Design review of a minibinder against a Streptomycetaceae peptidoglycan-binding protein

A lysine on a target loop is the most distinctive residue of this site, offering a binder a backbone to hydrogen-bond with, a hydrocarbon stem to lean on and a charged tip to pair with. It belongs to a peptidoglycan-binding protein from Streptomycetaceae, and the sequence here may be one domain of it.

Target sequence: MNVSKRLAATALTAALLGGGAALAPPAQAGVSWAAAPAASPQAVKCKHLSGVGYYCGYYKGTATKASGSSGSAVKEIQALLRYHWKTTPGKKLAVDGKFGSKTKAAVKSFQTQINKNQHPSPKLKVDGIVGAHTWWWLRY

Starting binder, 84 residues in four helices: MEELAKELIKFLSEAGPDSDPEELAKKVDKMVKKIKKLPKKLSKKELETIAFYLVKGAAKEADFDPKIADRLWALAIEIAEMAQ

Predicted structure:
Amino acid sequence: MNVSKRLAATALTAALLGGGAALAPPAQAGVSWAAAPAASPQAVKCKHLSGVGYYCGYYKGTATKASGSSGSAVKEIQALLRYHWKTTPGKKLAVDGKFGSKTKAAVKSFQTQINKNQHPSPKLKVDGIVGAHTWWWLRY
Amino acid sequence: MEELAKELIKFLSEAGPDSDPEELAKKVDKMVKKIKKLPKKLSKKELETIAFYLVKGAAKEADFDPKIADRLWALAIEIAEMAQ
């Protein structure tokens, strides 16, 4: 158990170089951004907090959430998957605060993608449960 | 001002798996409360550094006491929002 704490901290540092930088805003978005995003206020909720990671405004903690959970923590999970990571099926999630089968599938897909692309040590369990390690990656 | 930030960072960097999680949480909470009450605000960089080490502390506690990790995360986001 003690070794996994140090390895998790190391994965944090390495993962800062990954991923999302390749998703530069579409340069040709002059029309699309005026029409569609104005109808979805959730699109502006996730912000990057230097030193910490992404925060979508719903929940600051890391309580374990799973199928059957509800509330602000579930909204945070859904918003991070939908607006920050934008993975399939995560990018299609409703941010409704209800941890159902669609949210579980999106979490499992996210855990799989993190294991493949970020090589965390230890690997995330692909169980569709958002515990402390999955929370950390959701906010990365 | 920066002395308190350095003390918190040093404390968090030295916390290990053998540390008492309740003692860790109490010391961190007390130090964060002191930071919030300072008459002169810490710089953006100091706040970001504190938040970074709170997240590292939360990662260390995640497998030992998830309630402590939860608490440290919430404090980290609060401190990081002060830097905005």

Every structure and outcome here comes from computational prediction, and none from an assay.

In the starting model, binder helix 4 runs past that lysine, Lys60, meeting it with Ala74, Ile77 and Glu81. The binder's Trp73 sits among target Val52, Thr62, Trp136 and Arg139, while helix 3 reaches target Ser50 to Val52 and His133. Each variant is compared with its parent, the best design so far.

For the P17S+I77Y variant, the predicted strength of binding shrinks sharply. In the parent, Ile77 rests against target Tyr55 and Lys60, while Pro17 lies in a loop with no lasting target contact. The variant cannot be placed reliably and is dropped. Tyrosine may be too bulky for the space isoleucine fills, though the mutations are not separated.

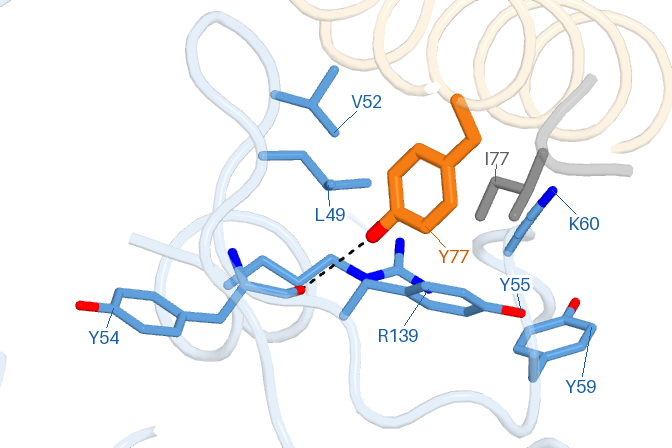
I77Y near target Tyr55 and Lys60, with the old side chain in gray, the new one in orange and target residues in blue. Dashes in these pictures mark polar contacts in a single prediction; the discussion ignores those that don't recur across predictions.

With F52Y+D70A, the binder is predicted to grip the target about the same, and the parent stays. Either ring at binder position 52 lies against target Gly51. Asp70, on helix 4, hydrogen-bonds to target Tyr59, Thr62 and Ala63, whereas Ala70 simply touches Thr62, which suggests that this polar network contributes less than it appears to.

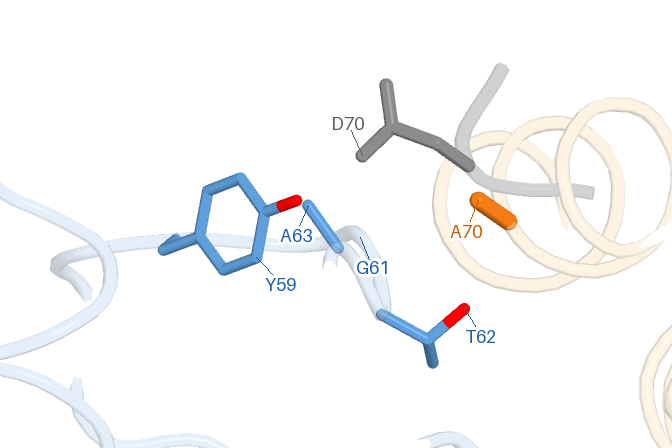
D70A beside target Tyr59, Gly61, Thr62 and Ala63.

If D70H+A74D is made, binding is expected to be far poorer, so neither mutation is kept. The parent's Ala74 tucks against target Lys60, and their backbones share a hydrogen bond. No dependable complex emerges for the variant. Aspartate may crowd that close approach despite its complementary charge, or histidine may fit badly beside target Thr62.

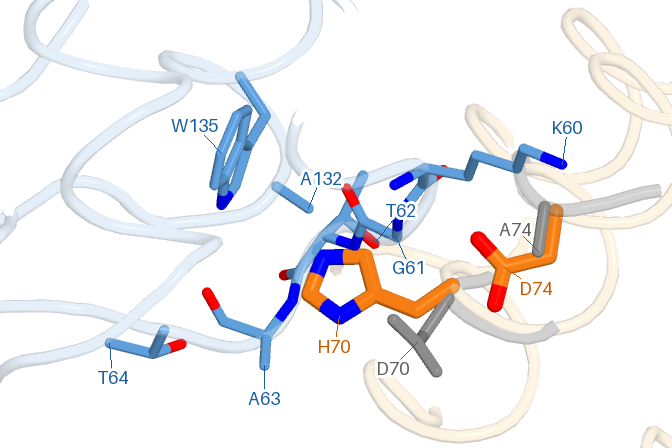
D70H+A74D laid onto the parent's pose, near target Lys60, Thr62 and Ala63.

For the I9L+K27E+V28I+I35A variant, the computed strength of binding persists at about the parent's level. None of these positions in helices 1 and 2 steadily touches the target beforehand. The binder shifts, bringing Leu9 to target Ala11, Leu12 and Glu61 to target Leu7, and Tyr53 to target Ala14. These contacts near the target's N-terminus bring no evident net gain, and the parent stands.

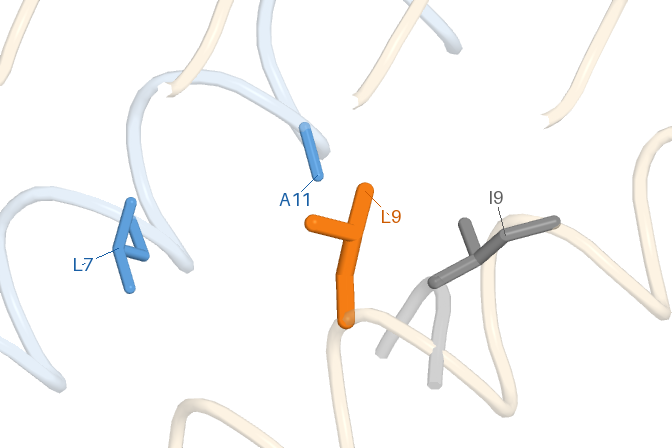
I9L near target Leu7 and Ala11, with the parent laid onto the new pose.

With F52N+I77E, the modelled grip is much worse, and the variant, which finds no reliable placement, is set aside. Asparagine removes the binder ring that covers target Gly51, and glutamate puts a charge where Ile77 meets target Tyr55 and Lys60. Lost nonpolar packing at either spot could be responsible.

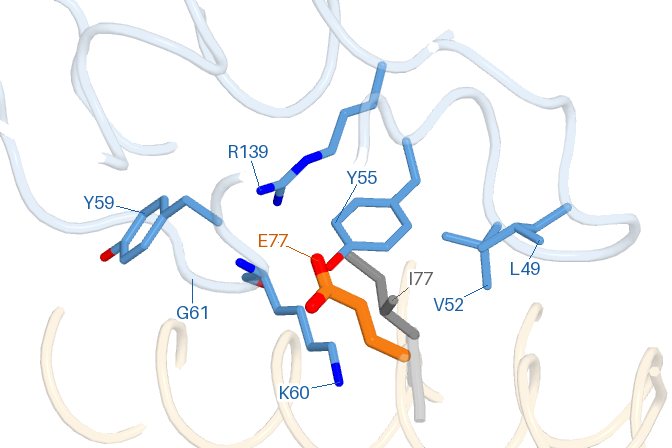
I77E laid onto the parent's pose, near target Tyr55 and Lys60.

If E61H+F64I is made, binding is predicted to be better, and this variant becomes the parent. Both positions lie in helix 3. Phe64 leans on target Met1, Asn2 and Lys5, whereas Ile64 has no stable target partner, nor does position 61 before or after. The binder repositions, but the contacts do not explain the gain.

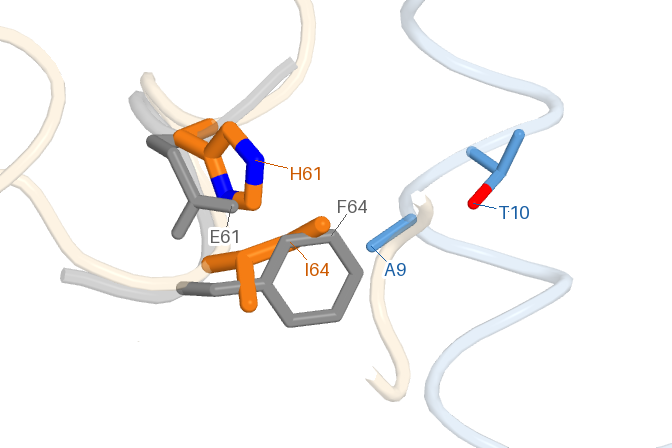
E61H+F64I with target Ala9 and Thr10, the parent laid onto the new pose.

For the A80D+E81R variant, predicted binding weakens greatly, and the parent is retained. Binder Ala80 faces the nonpolar target residues Leu49 and Val52, while Glu81 lies on target Tyr55 and forms a salt bridge with Lys60. The variant has no trustworthy pose. Plausibly aspartate is costly to bury, arginine repels the lysine, or both.

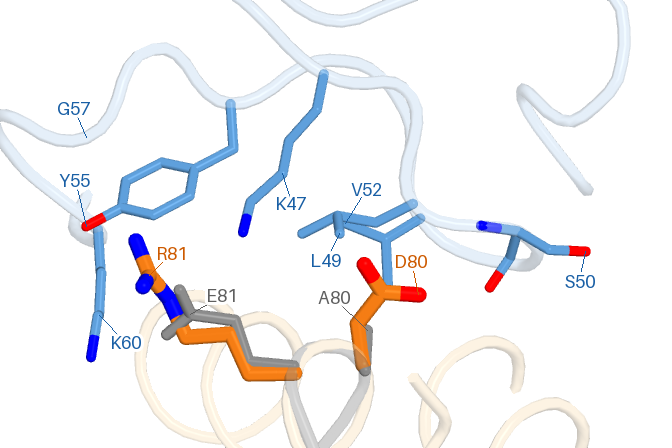
A80D+E81R laid onto the parent's pose, near target Leu49, Val52, Tyr55 and Lys60.

With A76L+E78D, the binder is expected to hold the target far less well, and both mutations are discarded. In the parent's helix 4, Ala76 grazes target Val52 and Glu78 lies along target Lys60. Leucine may need too much room and aspartate may lack reach, but there is no dependable complex to check this against.

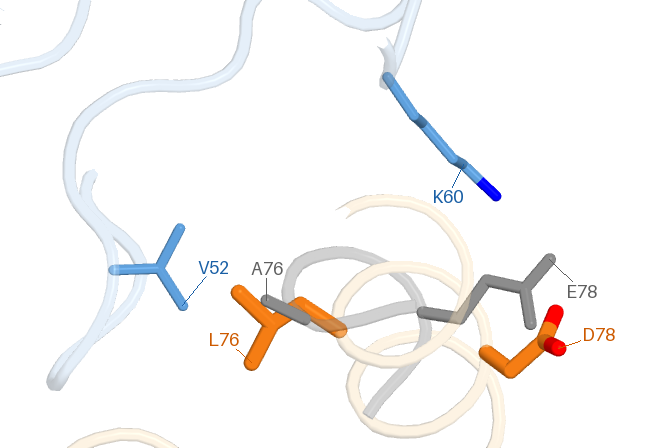
A76L+E78D laid onto the parent's pose, beside target Val52 and Lys60.

If A69W+W73S is made, computed binding is much poorer, so the parent stays. Ser73 hydrogen-bonds to the backbone of target Lys60 but gives up Trp73's packing against Val52, Thr62, Trp136 and Arg139. In the shifted pose, binder Trp69 hydrogen-bonds to target Thr62, which Ala69 only brushes, and also meets Ala132. A ring placed one turn earlier apparently cannot stand in for the one at 73.

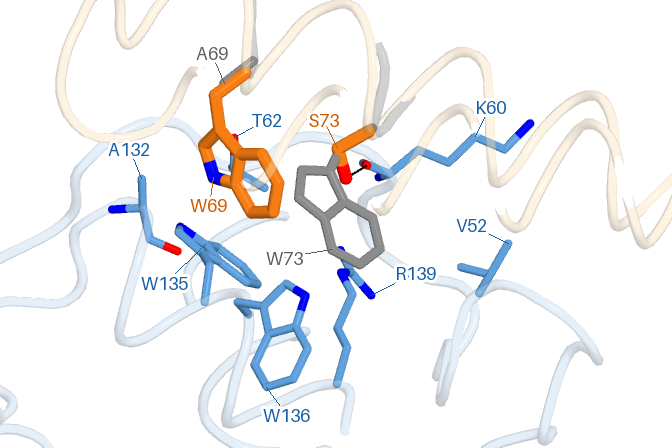
A69W+W73S among target Val52, Lys60, Thr62, Ala132, Trp136 and Arg139.

For the K27E+A59H+A62M+D70S variant, the predicted strength of binding grows, and all four mutations carry forward. On helix 3, His59 reaches target Trp136, which Ala59 does not. Met62 covers target Ala132, His133 and Trp136, where Ala62 only skims the first two. Ser70 keeps a hydrogen bond to the backbone of target Thr62, Glu27 stays off the interface, and binder Ala80 leaves target Val52 as the pose shifts. Fuller packing against the target helix is a likely cause, though no mutation is isolated.

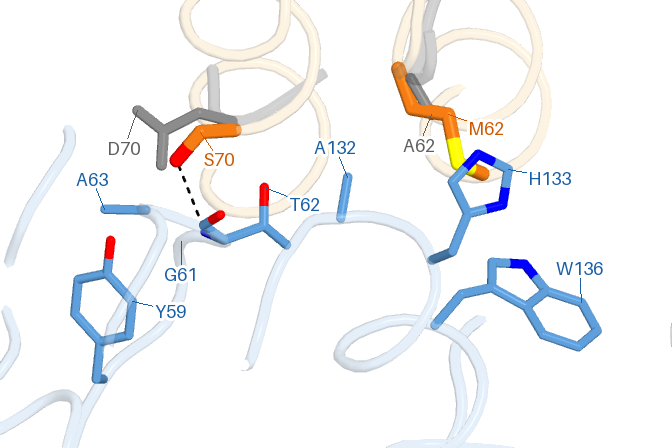
A62M+D70S near target Thr62, Ala132, His133 and Trp136, with the parent laid onto the new pose.

With H59A+M62V+K67E+I77Y, the predicted grip is far worse, and the variant, lacking a reliable pose, is dropped. Binder positions 59 and 62 shrink where they meet target Trp136, and tyrosine again replaces Ile77 against target Tyr55 and Lys60. Either change could hurt, while the parent's Lys67 has no regular target contact to lose.

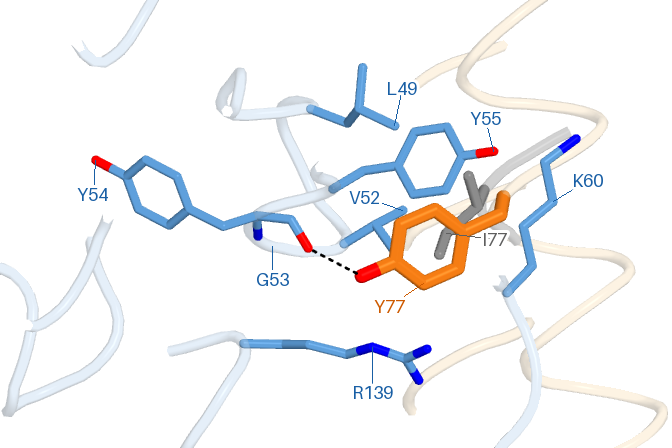
I77Y among target Val52, Tyr55, Lys60 and Arg139.

If M62F+D65S+R71E+W73F is made, binding is expected to be comparable, and the parent remains. Although the pose moves, Phe62 meets the same target residues as Met62, and Phe73 keeps target Val52, Thr62 and Arg139 while losing Trp136. Binder positions 65 and 71 stay clear of the target. A smaller aromatic ring seems adequate at 73, at least in this combination.

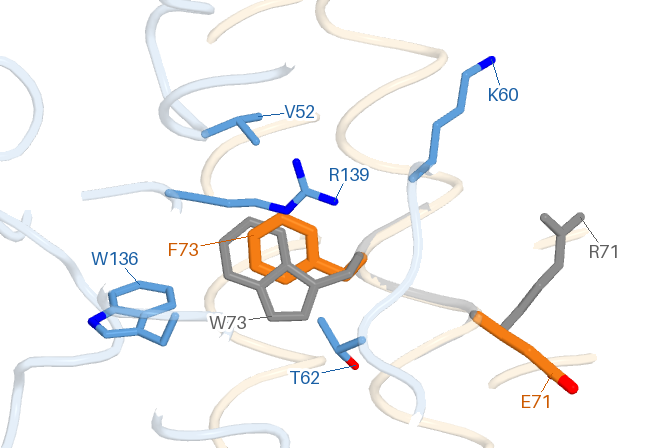
R71E+W73F with target Val52, Thr62, Trp136 and Arg139, the parent laid onto the new pose.

For the E22Q+I77E variant, modelled binding falls steeply, with no credible placement, and the parent is kept. Glu22 in helix 2 has no steady target partner, so suspicion falls on the loss of Ile77 against target Tyr55 and Lys60. That spot seems to need nonpolar contact with the ring and the lysine's stem more than an opposite charge.

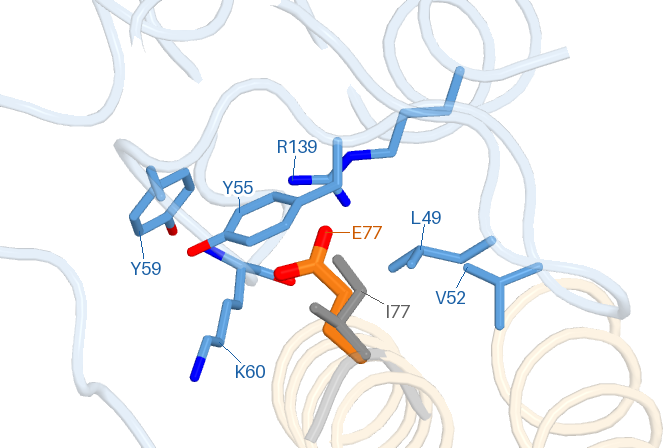
I77E laid onto the parent's pose, among target Val52, Tyr55 and Lys60.

With D20N+A51L+M62F+A80M, the computed grip is much weaker, and nothing carries forward. In the parent, Ala51 just reaches target Gly51 and Val52, Ala80 touches target Leu49, and loop residue Asp20 is off the interface. Since Phe62 is tolerated in an earlier variant, crowding at one or both alanine positions is the likelier cause, although the variant's pose is too uncertain to show it.

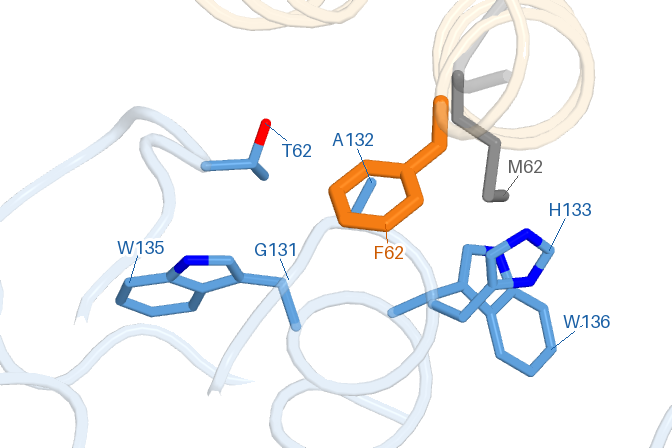
M62F laid onto the parent's pose, beside target Ala132, His133 and Trp136.

If M62H+R71P is made, binding is predicted to be far poorer, and the parent stands. His62 touches and hydrogen-bonds to target His133 but loses methionine's contact with Ala132 and Trp136, while the shifted binder returns Ala80 to target Val52. Pro71 makes no lasting target contact, yet proline lacks a backbone hydrogen-bond donor and may distort helix 4. Either mutation could account for the loss.

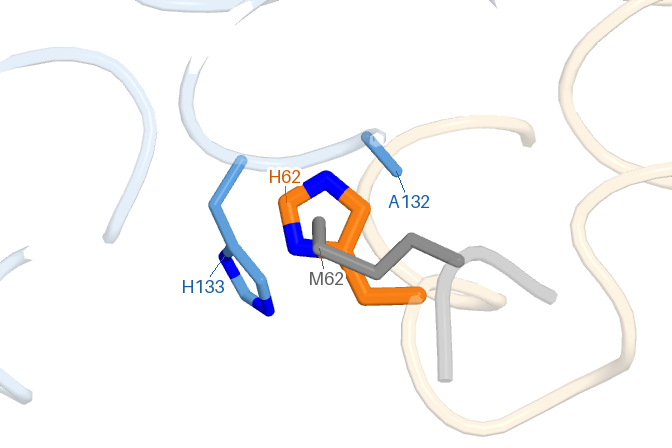
M62H beside target Ala132 and His133, with the parent laid onto the new pose.

For the E22K+I79A variant, the predicted strength of binding grows, making it the new parent. Binder position 22 remains out of contact. Ile79 in helix 4 has no stable target contact, but Ala79 lies against target Trp33. In the altered pose, binder Leu8 also meets Trp33, and Asp29 and Val32 meet target Val31. The smaller side chain may open room for the target's tryptophan between the binder's helices, though I79A is not tested alone.

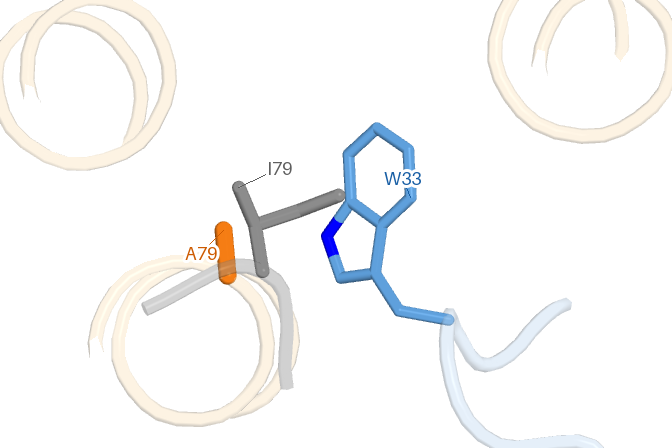
I79A beside target Trp33, with the parent laid onto the new pose.

With A76R+M82I, the binder is expected to grip far worse, and the pair is rejected. The parent's Ala76 lightly touches target Val52, and Met82 rests on target Trp33. No reliable complex forms in the model. Arginine may overfill position 76, as leucine may have done, or branched isoleucine may suit the tryptophan less than flexible methionine does.

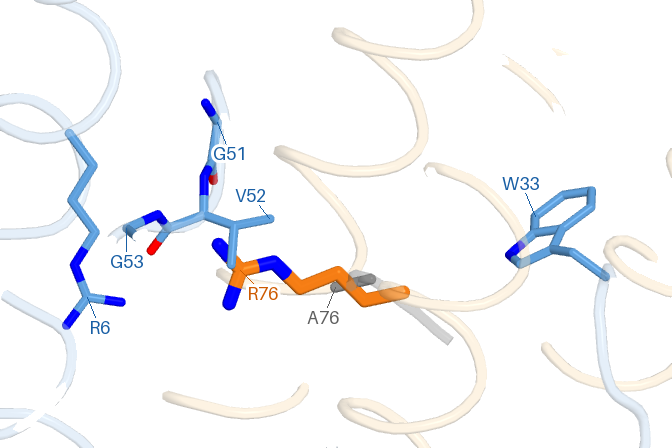
A76R laid onto the parent's pose, near target Trp33, Gly51 and Val52.

If L54I+I77R is made, computed binding is much poorer, with no convincing pose, and the parent stays. Leu54 in helix 3 only grazes target Trp33, while arginine would put a long, positive side chain where Ile77 meets target Tyr55 and the similarly charged Lys60. This fits the other losses at 77, although L54I may contribute.

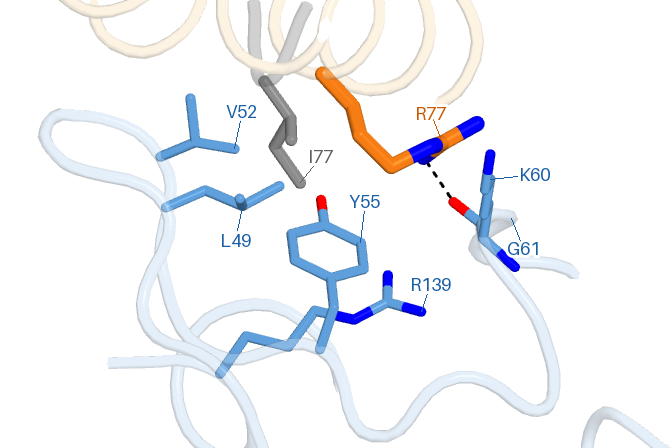
I77R among target Tyr55, Lys60 and Arg139.

The best design overall is the E22K+I79A variant, which differs from the start by E22K+K27E+A59H+E61H+A62M+F64I+D70S+I79A. It is predicted to bind far better than the starting design, and its interface is modelled with confidence.

Final binder: MEELAKELIKFLSEAGPDSDPKELAKEVDKMVKKIKKLPKKLSKKELETIAFYLVKGAHKHMDIDPKIASRLWALAIEAAEMAQ

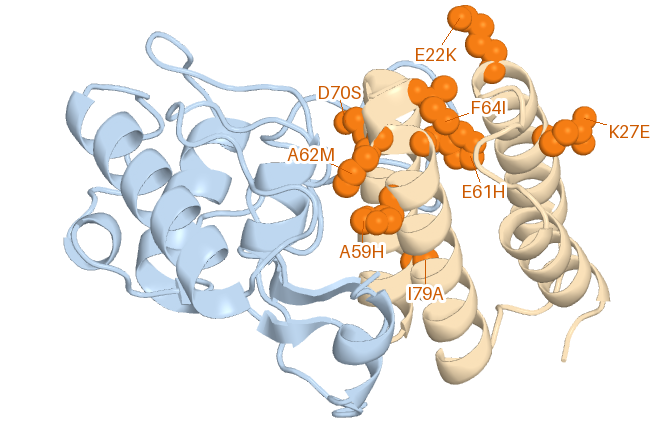
The whole final complex, with the target in pale blue, the binder in pale orange and side chains that differ from the start as orange spheres.

The predictions favor a binder whose helix 4 carries the interface. That means an aromatic ring at 73 against target Val52, Thr62 and Arg139, isoleucine at 77 against target Tyr55 and Lys60, and glutamate at 81 to pair with that lysine. Alanine is favored at binder positions 74, 76 and 80, and serine suffices at 70. On helix 3, they favor a ring at 52 over target Gly51, histidine at 59 against target Trp136, and a large nonpolar residue such as methionine at 62 against target Ala132 and His133. They also favor room for target Trp33, with a small binder residue at 79 and with Leu8, Leu75, Glu78 and Met82 among those surrounding it.

They disfavor tyrosine or a charge at binder position 77, serine at 73, larger or charged replacements for the alanines at 51, 74, 76 and 80, a positive charge at 81, and proline at 71. Each of these appears only alongside other mutations, so all are inferences, and keeping Ile77 has the most repeated support.